Side-chain substitutions in a minibinder against a bacterial Fido domain-containing protein

Target, the Fido domain-containing protein: MPEREYLHLDAEAVLAIHVEVLAAHGGTPGLRERGLLESAVAAPQASFGGTPLISDPVEIAAAYLFYLCRNHAFVDGNKRTALAAALVFRRANGLLPDPDLPASKIDDWETLVLEVAASRIDRDETTSRLRTLLRARKRRR

Starting binder: PILEFVLLFLALIRAYKEATPEEREEVKREYAEKIREKFGGEEAEYFLSDEGSRFLELMVRFMSL

The predicted pose of the binder on its target:
């Protein structure tokens, strides 16, 4: 069967990421509702009539970040799981070749996920902000 | 194949986090061999590089924020 251009996360992959987030950060384990997780994972890869609704891989990663953060499927670790999942999606598809995703930008990444969680930005703005962070290269001029 | 990649990648992140600075090169080599066997040499070389180390450090920081 023809498949989508990108490898997508499934619920099991996100659950594995969540386990590692809690191991690193702490927090109360638990999945509040499986359906909230399934929905958050389904939305980035949704299609209509065989055509993906989201084809831009930056927008796909932003959708993972947005829906995992906002659906709030876990007791704890939702923000960190959402951020990690977006980056894991991009790494799994070879979309993080930039060697200078800099630790110096960690505050900007944290701010992004906090604003998504606080409902201060929508998915389109999440995409714009993520695109800027992923293009963190020096100006040529 | 996505779950297998994710589990191996997460295992690398955890081992990297728990390693001392002296141990981290061996951790990278150990997991790069596993990655090479499953996903190819280009992916393995990424994680052996300085760029791969920076990405691992970023992921450790994100997971512990």
């Amino acid at each position: 069967m023809p498949e989508r251009e990108y490898l997508h996360l499934d619920a099991e992959a996100v659950l594995a990421i969540h386990v590692e987030v809690l191991a690193a950060h702490g927090g109360t384990p638990g999945l509040r509702e499986r359906g909230l997780l399934e929905s958050a994972v389904a939305a980035p890869q949704a299609s209509f009539g065989g055509t993906p609704l989201i084809s831009d891989p930056v927008e796909i990663a932003a959708a993972y970040l947005f829906y995992l953060c906002r659906n709030h499927a876990f007791v704890d670790g939702n923000k960190r799981t959402a951020l990690a999942a977006a980056l894991v999606f991009r790494r799994a598809n070879g979309l993080l070749p930039d060697p200078d995703l800099p630790a110096s930008k960690i505050d900007d990444w944290e701010t992004l996920v906090l604003e998504v969680a606080a409902s201060r930005i929508d998915r389109d703005e999440t995409t714009s902000r993520l695109r800027t962070l992923l293009r963190a290269r020096k100006r040529r001029r | 194949p996505i779950l297998e990649f994710v589990l191996l990648f997460l295992a690398l992140i955890r081992a990297y986090k728990e390693a001392t600075p002296e141990e981290r090169e061996e951790v990278k080599r150990e997991y790069a061999e596993k990655i090479r066997e499953k996903f190819g040499g280009e992916e393995a070389e990424y994680f052996l590089s300085d760029e791969g180390s920076r990405f691992l450090e970023l992921m450790v920081r994100f997971m512990s924020l």

All structures and binding changes here are computed predictions, not laboratory observations.

Problem: How does Val6→Met/Leu10→Lys, in binder helix 1, compare with the starting design?

Solution: It is predicted to bind far worse. Val6 packs against target Ala13 and Ile17, and Leu10 against target Ala16, Ile17 and Glu20. The variant cannot be placed reliably, but extra length or charge may suit this largely nonpolar patch poorly. The start remains the incumbent, the best design so far.

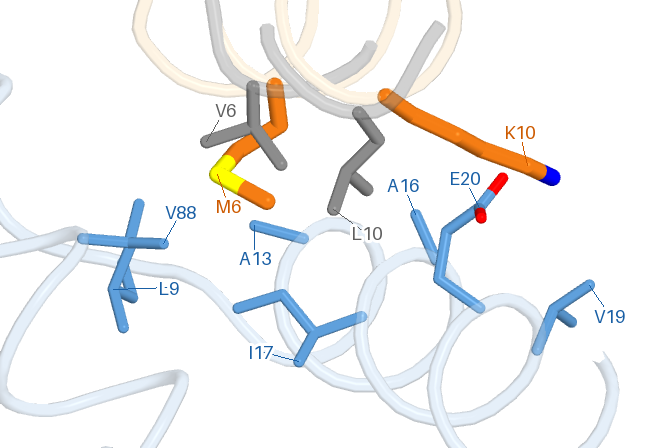
Val6→Met/Leu10→Lys near target Ala13, Ile17 and Glu20, with old side chains gray, new ones orange and target residues blue. Only one of the repeated predictions is pictured each time, with dashes for its possible hydrogen bonds; the discussion ignores those that don't recur across predictions.

Problem: What does Leu3→Val do in helix 1?

Solution: The substitution is computed to be unfavorable and is dropped. Leu3 rests on target Glu12 and Ala13. The new contacts are uncertain, though valine's shorter reach and lower helix propensity could both matter.

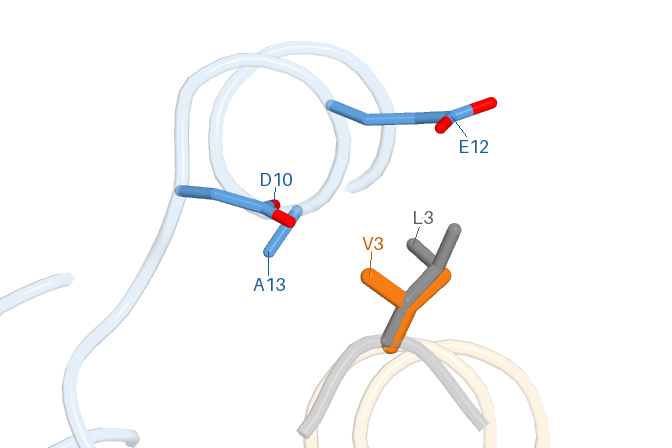
Leu3→Val near target Asp10, Glu12 and Ala13.

Problem: How does Lys17→His/Met63→Tyr, in helices 1 and 4, fare?

Solution: This design is predicted to bind worse, so the incumbent stays. Lys17 only grazes target Ala23 and Ala24, while Met63 lies against target Glu20 and Val21. Both become rings, but without a dependable structure or separate tests, neither can take the blame.

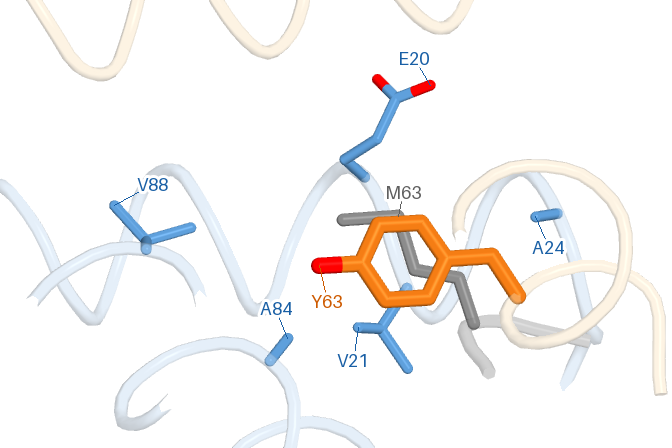
Met63→Tyr near target Glu20, Val21 and Ala24.

Problem: What follows from Glu51→Asp/Gly52→Val in helix 4?

Solution: Worse binding is predicted, and neither is kept. Glu51 touches target Pro99, and Gly52 has no consistent partner. A shorter acid might lose that contact, or valine might crowd its neighbors; the binder's placement is too uncertain to tell.

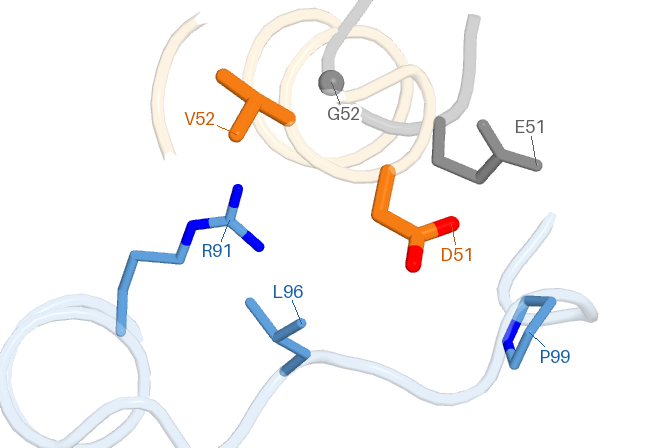
Glu51→Asp/Gly52→Val near target Arg91, Leu96 and Pro99.

Problem: What is the effect of Met63→Leu alone, in helix 4?

Solution: It is computed to be unfavorable, and methionine stays. No reliable complex emerges. Both residues are hydrophobic, so methionine's flexible, unbranched chain may simply fit better against target Glu20 and Val21.

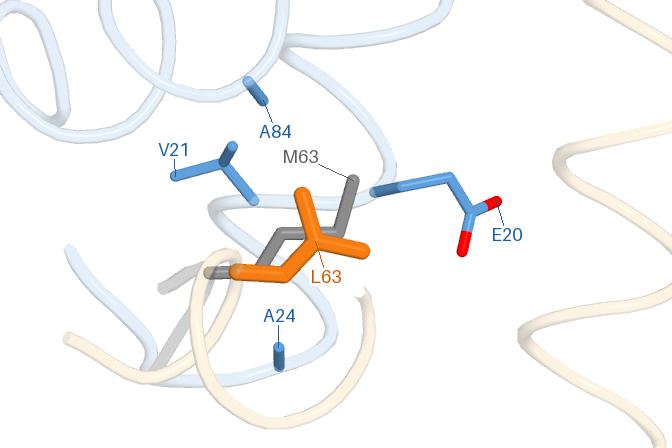
Met63→Leu near target Glu20, Val21 and Ala84.

Problem: How does Lys17→Arg, in helix 1, compare?

Solution: The design is predicted to bind far better and becomes the incumbent. Where lysine merely brushes target Ala23 and Ala24, arginine settles against Ala24. The charge is unchanged, so the gain plausibly comes from longer reach and the broad guanidinium group.

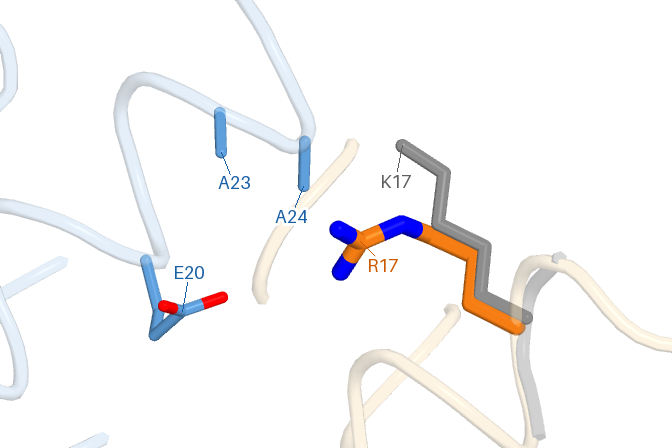
Lys17→Arg near target Glu20, Ala23 and Ala24.

Problem: What happens with Leu10→Arg/Tyr46→Ala, in helices 1 and 3?

Solution: The pair is computed to be strongly unfavorable and is discarded. It puts a charge where Leu10 covers target Ala16 and Ile17, and removes the ring that leans on target Arg91. Either could hurt, and the resulting arrangement is unresolved.

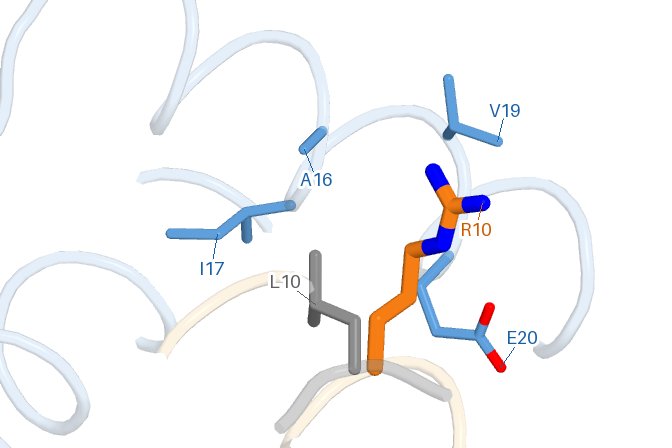
Leu10→Arg near target Ala16, Ile17 and Glu20.

Problem: How does Leu3→Phe/Arg17→Lys, both in helix 1, fare?

Solution: It is predicted to bind far worse, and the incumbent stands. Giving up arginine's fit against target Ala24 could be explanation enough. With no trustworthy structure, the effect of a larger side chain beside target Glu12 and Ala13 remains unknown.

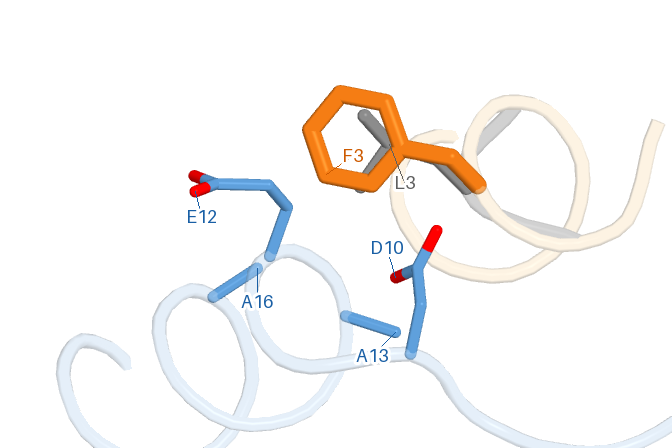
Leu3→Phe near target Glu12, Ala13 and Ala16.

Problem: What does Leu58→Arg do in helix 4?

Solution: Predicted binding is about the same, so leucine stays. Leu58 lightly touches target Leu87, whereas arginine reaches target Leu101 and Pro102 and hydrogen-bonds to the latter's backbone. Binder Tyr46 also gains target Leu96. The cost of taking a charge out of water may offset these additions.

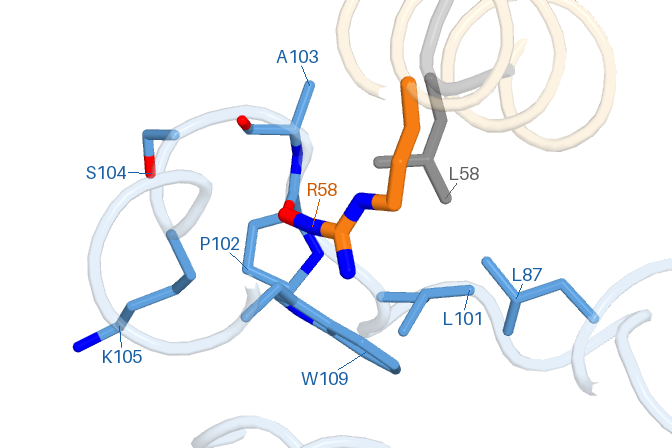
Leu58→Arg near target Leu87, Leu101 and Pro102.

Problem: What comes of Arg17→Met/Leu65→Phe, in helix 1 and at the binder's tail?

Solution: This design is predicted to bind much worse and is set aside. Methionine still meets target Ala24. Phenylalanine keeps the backbone hydrogen bond to target Arg80 and contact with Glu110, while trading target Ile106 for Leu83. Losing the guanidinium is a plausible cause, but the ring may contribute.

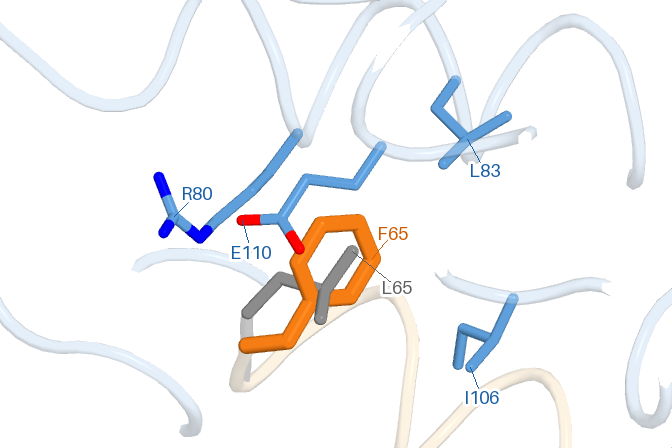
Leu65→Phe near target Arg80, Leu83, Ile106 and Glu110.

Problem: How does Val6→Ile/Arg61→Asp, in helices 1 and 4, compare?

Solution: The combination is computed to be unfavorable and is not kept. Ile6 retains target Ala13 and adds Val88, while binder Ile2 shifts from target Leu9 to Ala92. Position 61 still touches target Ile106. The contacts offer no clear cause; crowding and charge reversal are both candidates.

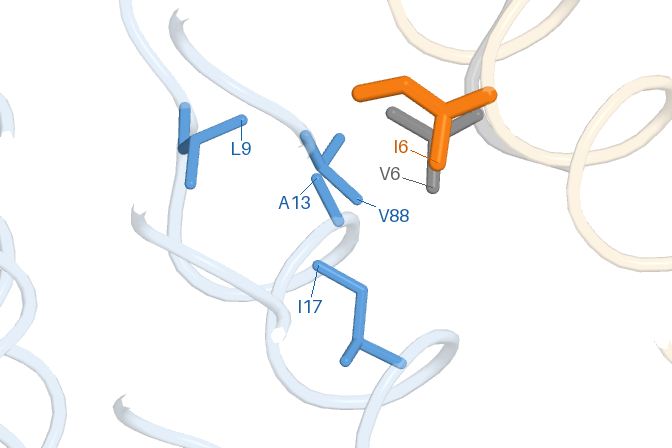
Val6→Ile near target Leu9, Ala13 and Val88.

Problem: What follows from Phe5→Tyr/Glu51→Arg, in helices 1 and 4?

Solution: Better binding is predicted, and both pass into the incumbent. Either ring at position 5 rests on target Ala92. Arg51 keeps target Pro99 and adds a hydrogen bond to the backbone of Pro97. Elsewhere, binder Arg17 gains a salt bridge to target Glu20, and Val6 gains contact with target Ile17. These may all help, though neither substitution is tested alone.

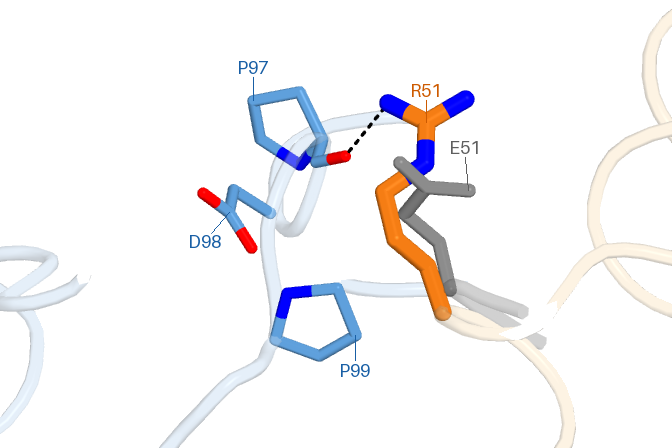
Glu51→Arg near target Pro97, Asp98 and Pro99.

Problem: What is the effect of Met63→Val in helix 4?

Solution: It is computed to be strongly unfavorable, so methionine remains. Valine touches target Ala24 instead of Val21, while binder Leu3 loses target Ala13 and binder Ser64 loses target Ala24. A short, branched chain apparently cannot reproduce methionine's fit.

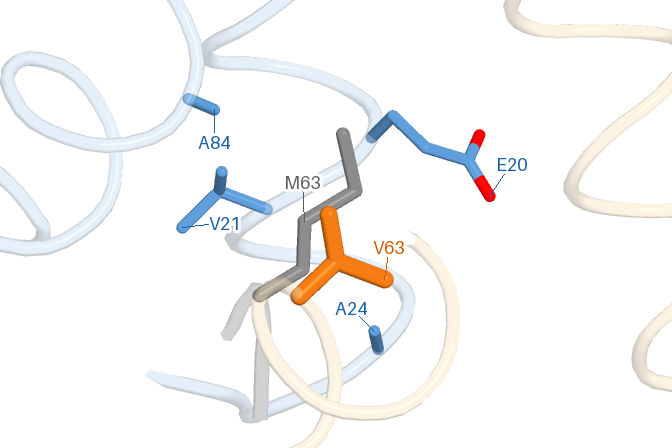
Met63→Val near target Val21, Ala24 and Ala84.

Problem: What happens with Ile2→Arg, at the start of helix 1?

Solution: The design is predicted to bind far worse and is dropped. Isoleucine lies against target Leu7 and Leu9, but arginine keeps only Leu7, and binder Val6 loses target Ile17. The two leucines probably prefer a compact hydrophobic partner.

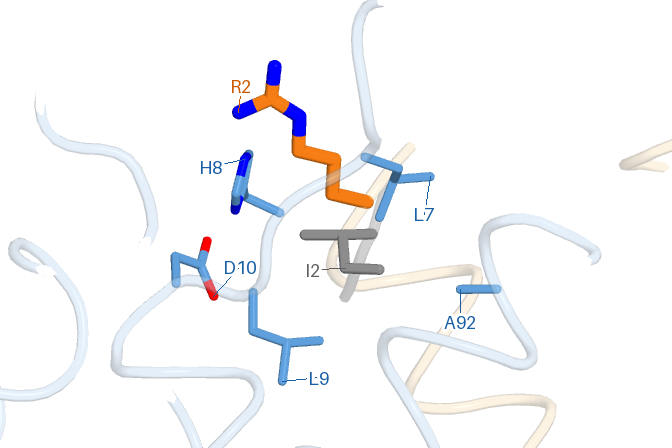
Ile2→Arg near target Leu7 and Leu9.

Problem: How does Glu43→Arg, in helix 3, fare?

Solution: Much worse binding is predicted, and glutamate stays. Its salt bridge with target Arg91 gives way to a hydrogen bond to the backbone of target Ala92. That likely compensates poorly for replacing an attraction with neighboring positive charges.

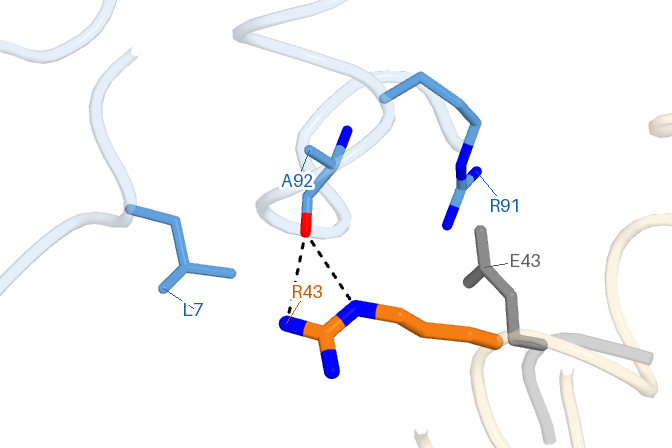
Glu43→Arg near target Arg91 and Ala92.

Problem: What does Arg61→Ala/Phe62→Val do in helix 4?

Solution: The pair is computed to be favorable and gives the new incumbent. Ala61 sits against target Ile106, which arginine only skims. Val62 keeps target Leu83 and Ile106, gives up Leu87 and Trp109, and adds Ala84. Binder Leu58 now reaches target Trp109, although binder Arg17 loses its salt bridge. Smaller side chains may let the helix seat more snugly, but their separate shares are unknown.

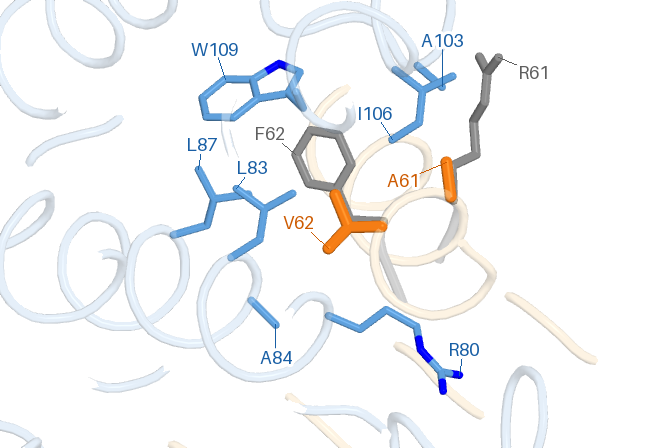
Arg61→Ala/Phe62→Val near target Leu83, Ala84, Ile106 and Trp109.

Problem: What comes of Arg51→Trp/Glu57→Asp, also in helix 4?

Solution: Predicted binding is essentially unchanged, and the incumbent stays. Tryptophan exchanges the hydrogen bond to target Pro97 for packing against Pro99, perhaps an even trade. Either acid at position 57 scarcely reaches target Ala103.

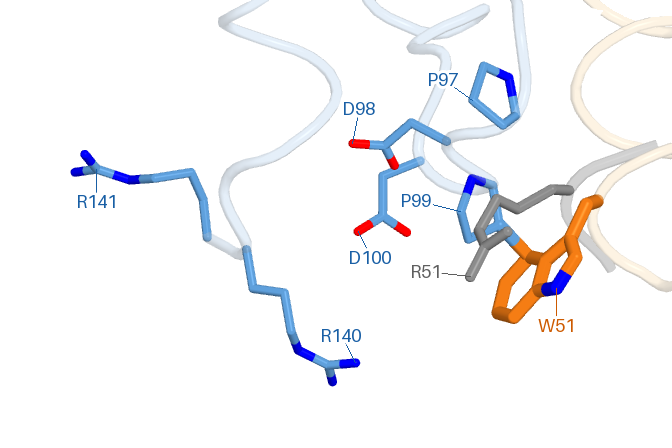
Arg51→Trp near target Pro97, Asp98 and Pro99.

The best design overall carries Phe5→Tyr/Lys17→Arg/Glu51→Arg/Arg61→Ala/Phe62→Val. It is predicted to bind far better than the start, with a confidently modelled interface.

Final binder: PILEYVLLFLALIRAYREATPEEREEVKREYAEKIREKFGGEEAEYFLSDRGSRFLELMVAVMSL

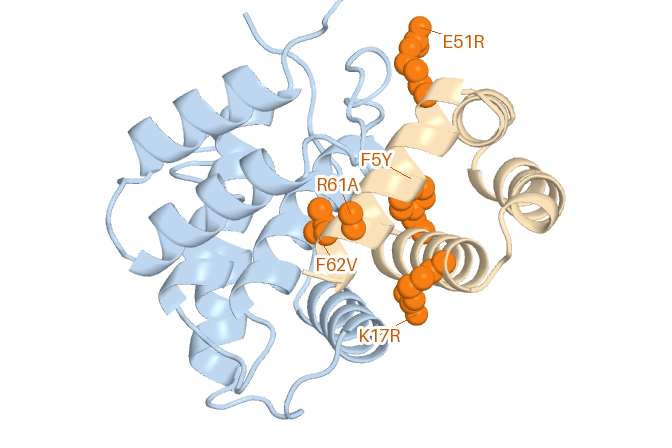
The final complex, with the target pale blue, the binder pale orange and side chains that differ from the start as orange spheres.

In helix 1, the predictions favor hydrophobic Ile2, Leu3, Val6 and Leu10 against target Leu7, Leu9, Ala13, Ala16 and Ile17. Binder Arg14 pairs with target Glu20, and arginine at position 17, against target Ala24, gives the clearest single gain. In helix 3, they favor acidic Glu43 facing target Arg91, which also rests against the binder's aromatic Phe9, Tyr46, Phe47 and Phe55.

In helix 4, they favor Met63 against target Val21 and the small pair Ala61 and Val62 beside target Ile106. Positions 51 and 58 appear more tolerant. The predictions argue against arginine at binder positions 2 and 43, valine at 3, and leucine or valine at 63. Positive charge at position 10 also looks costly, though that evidence comes only from paired substitutions.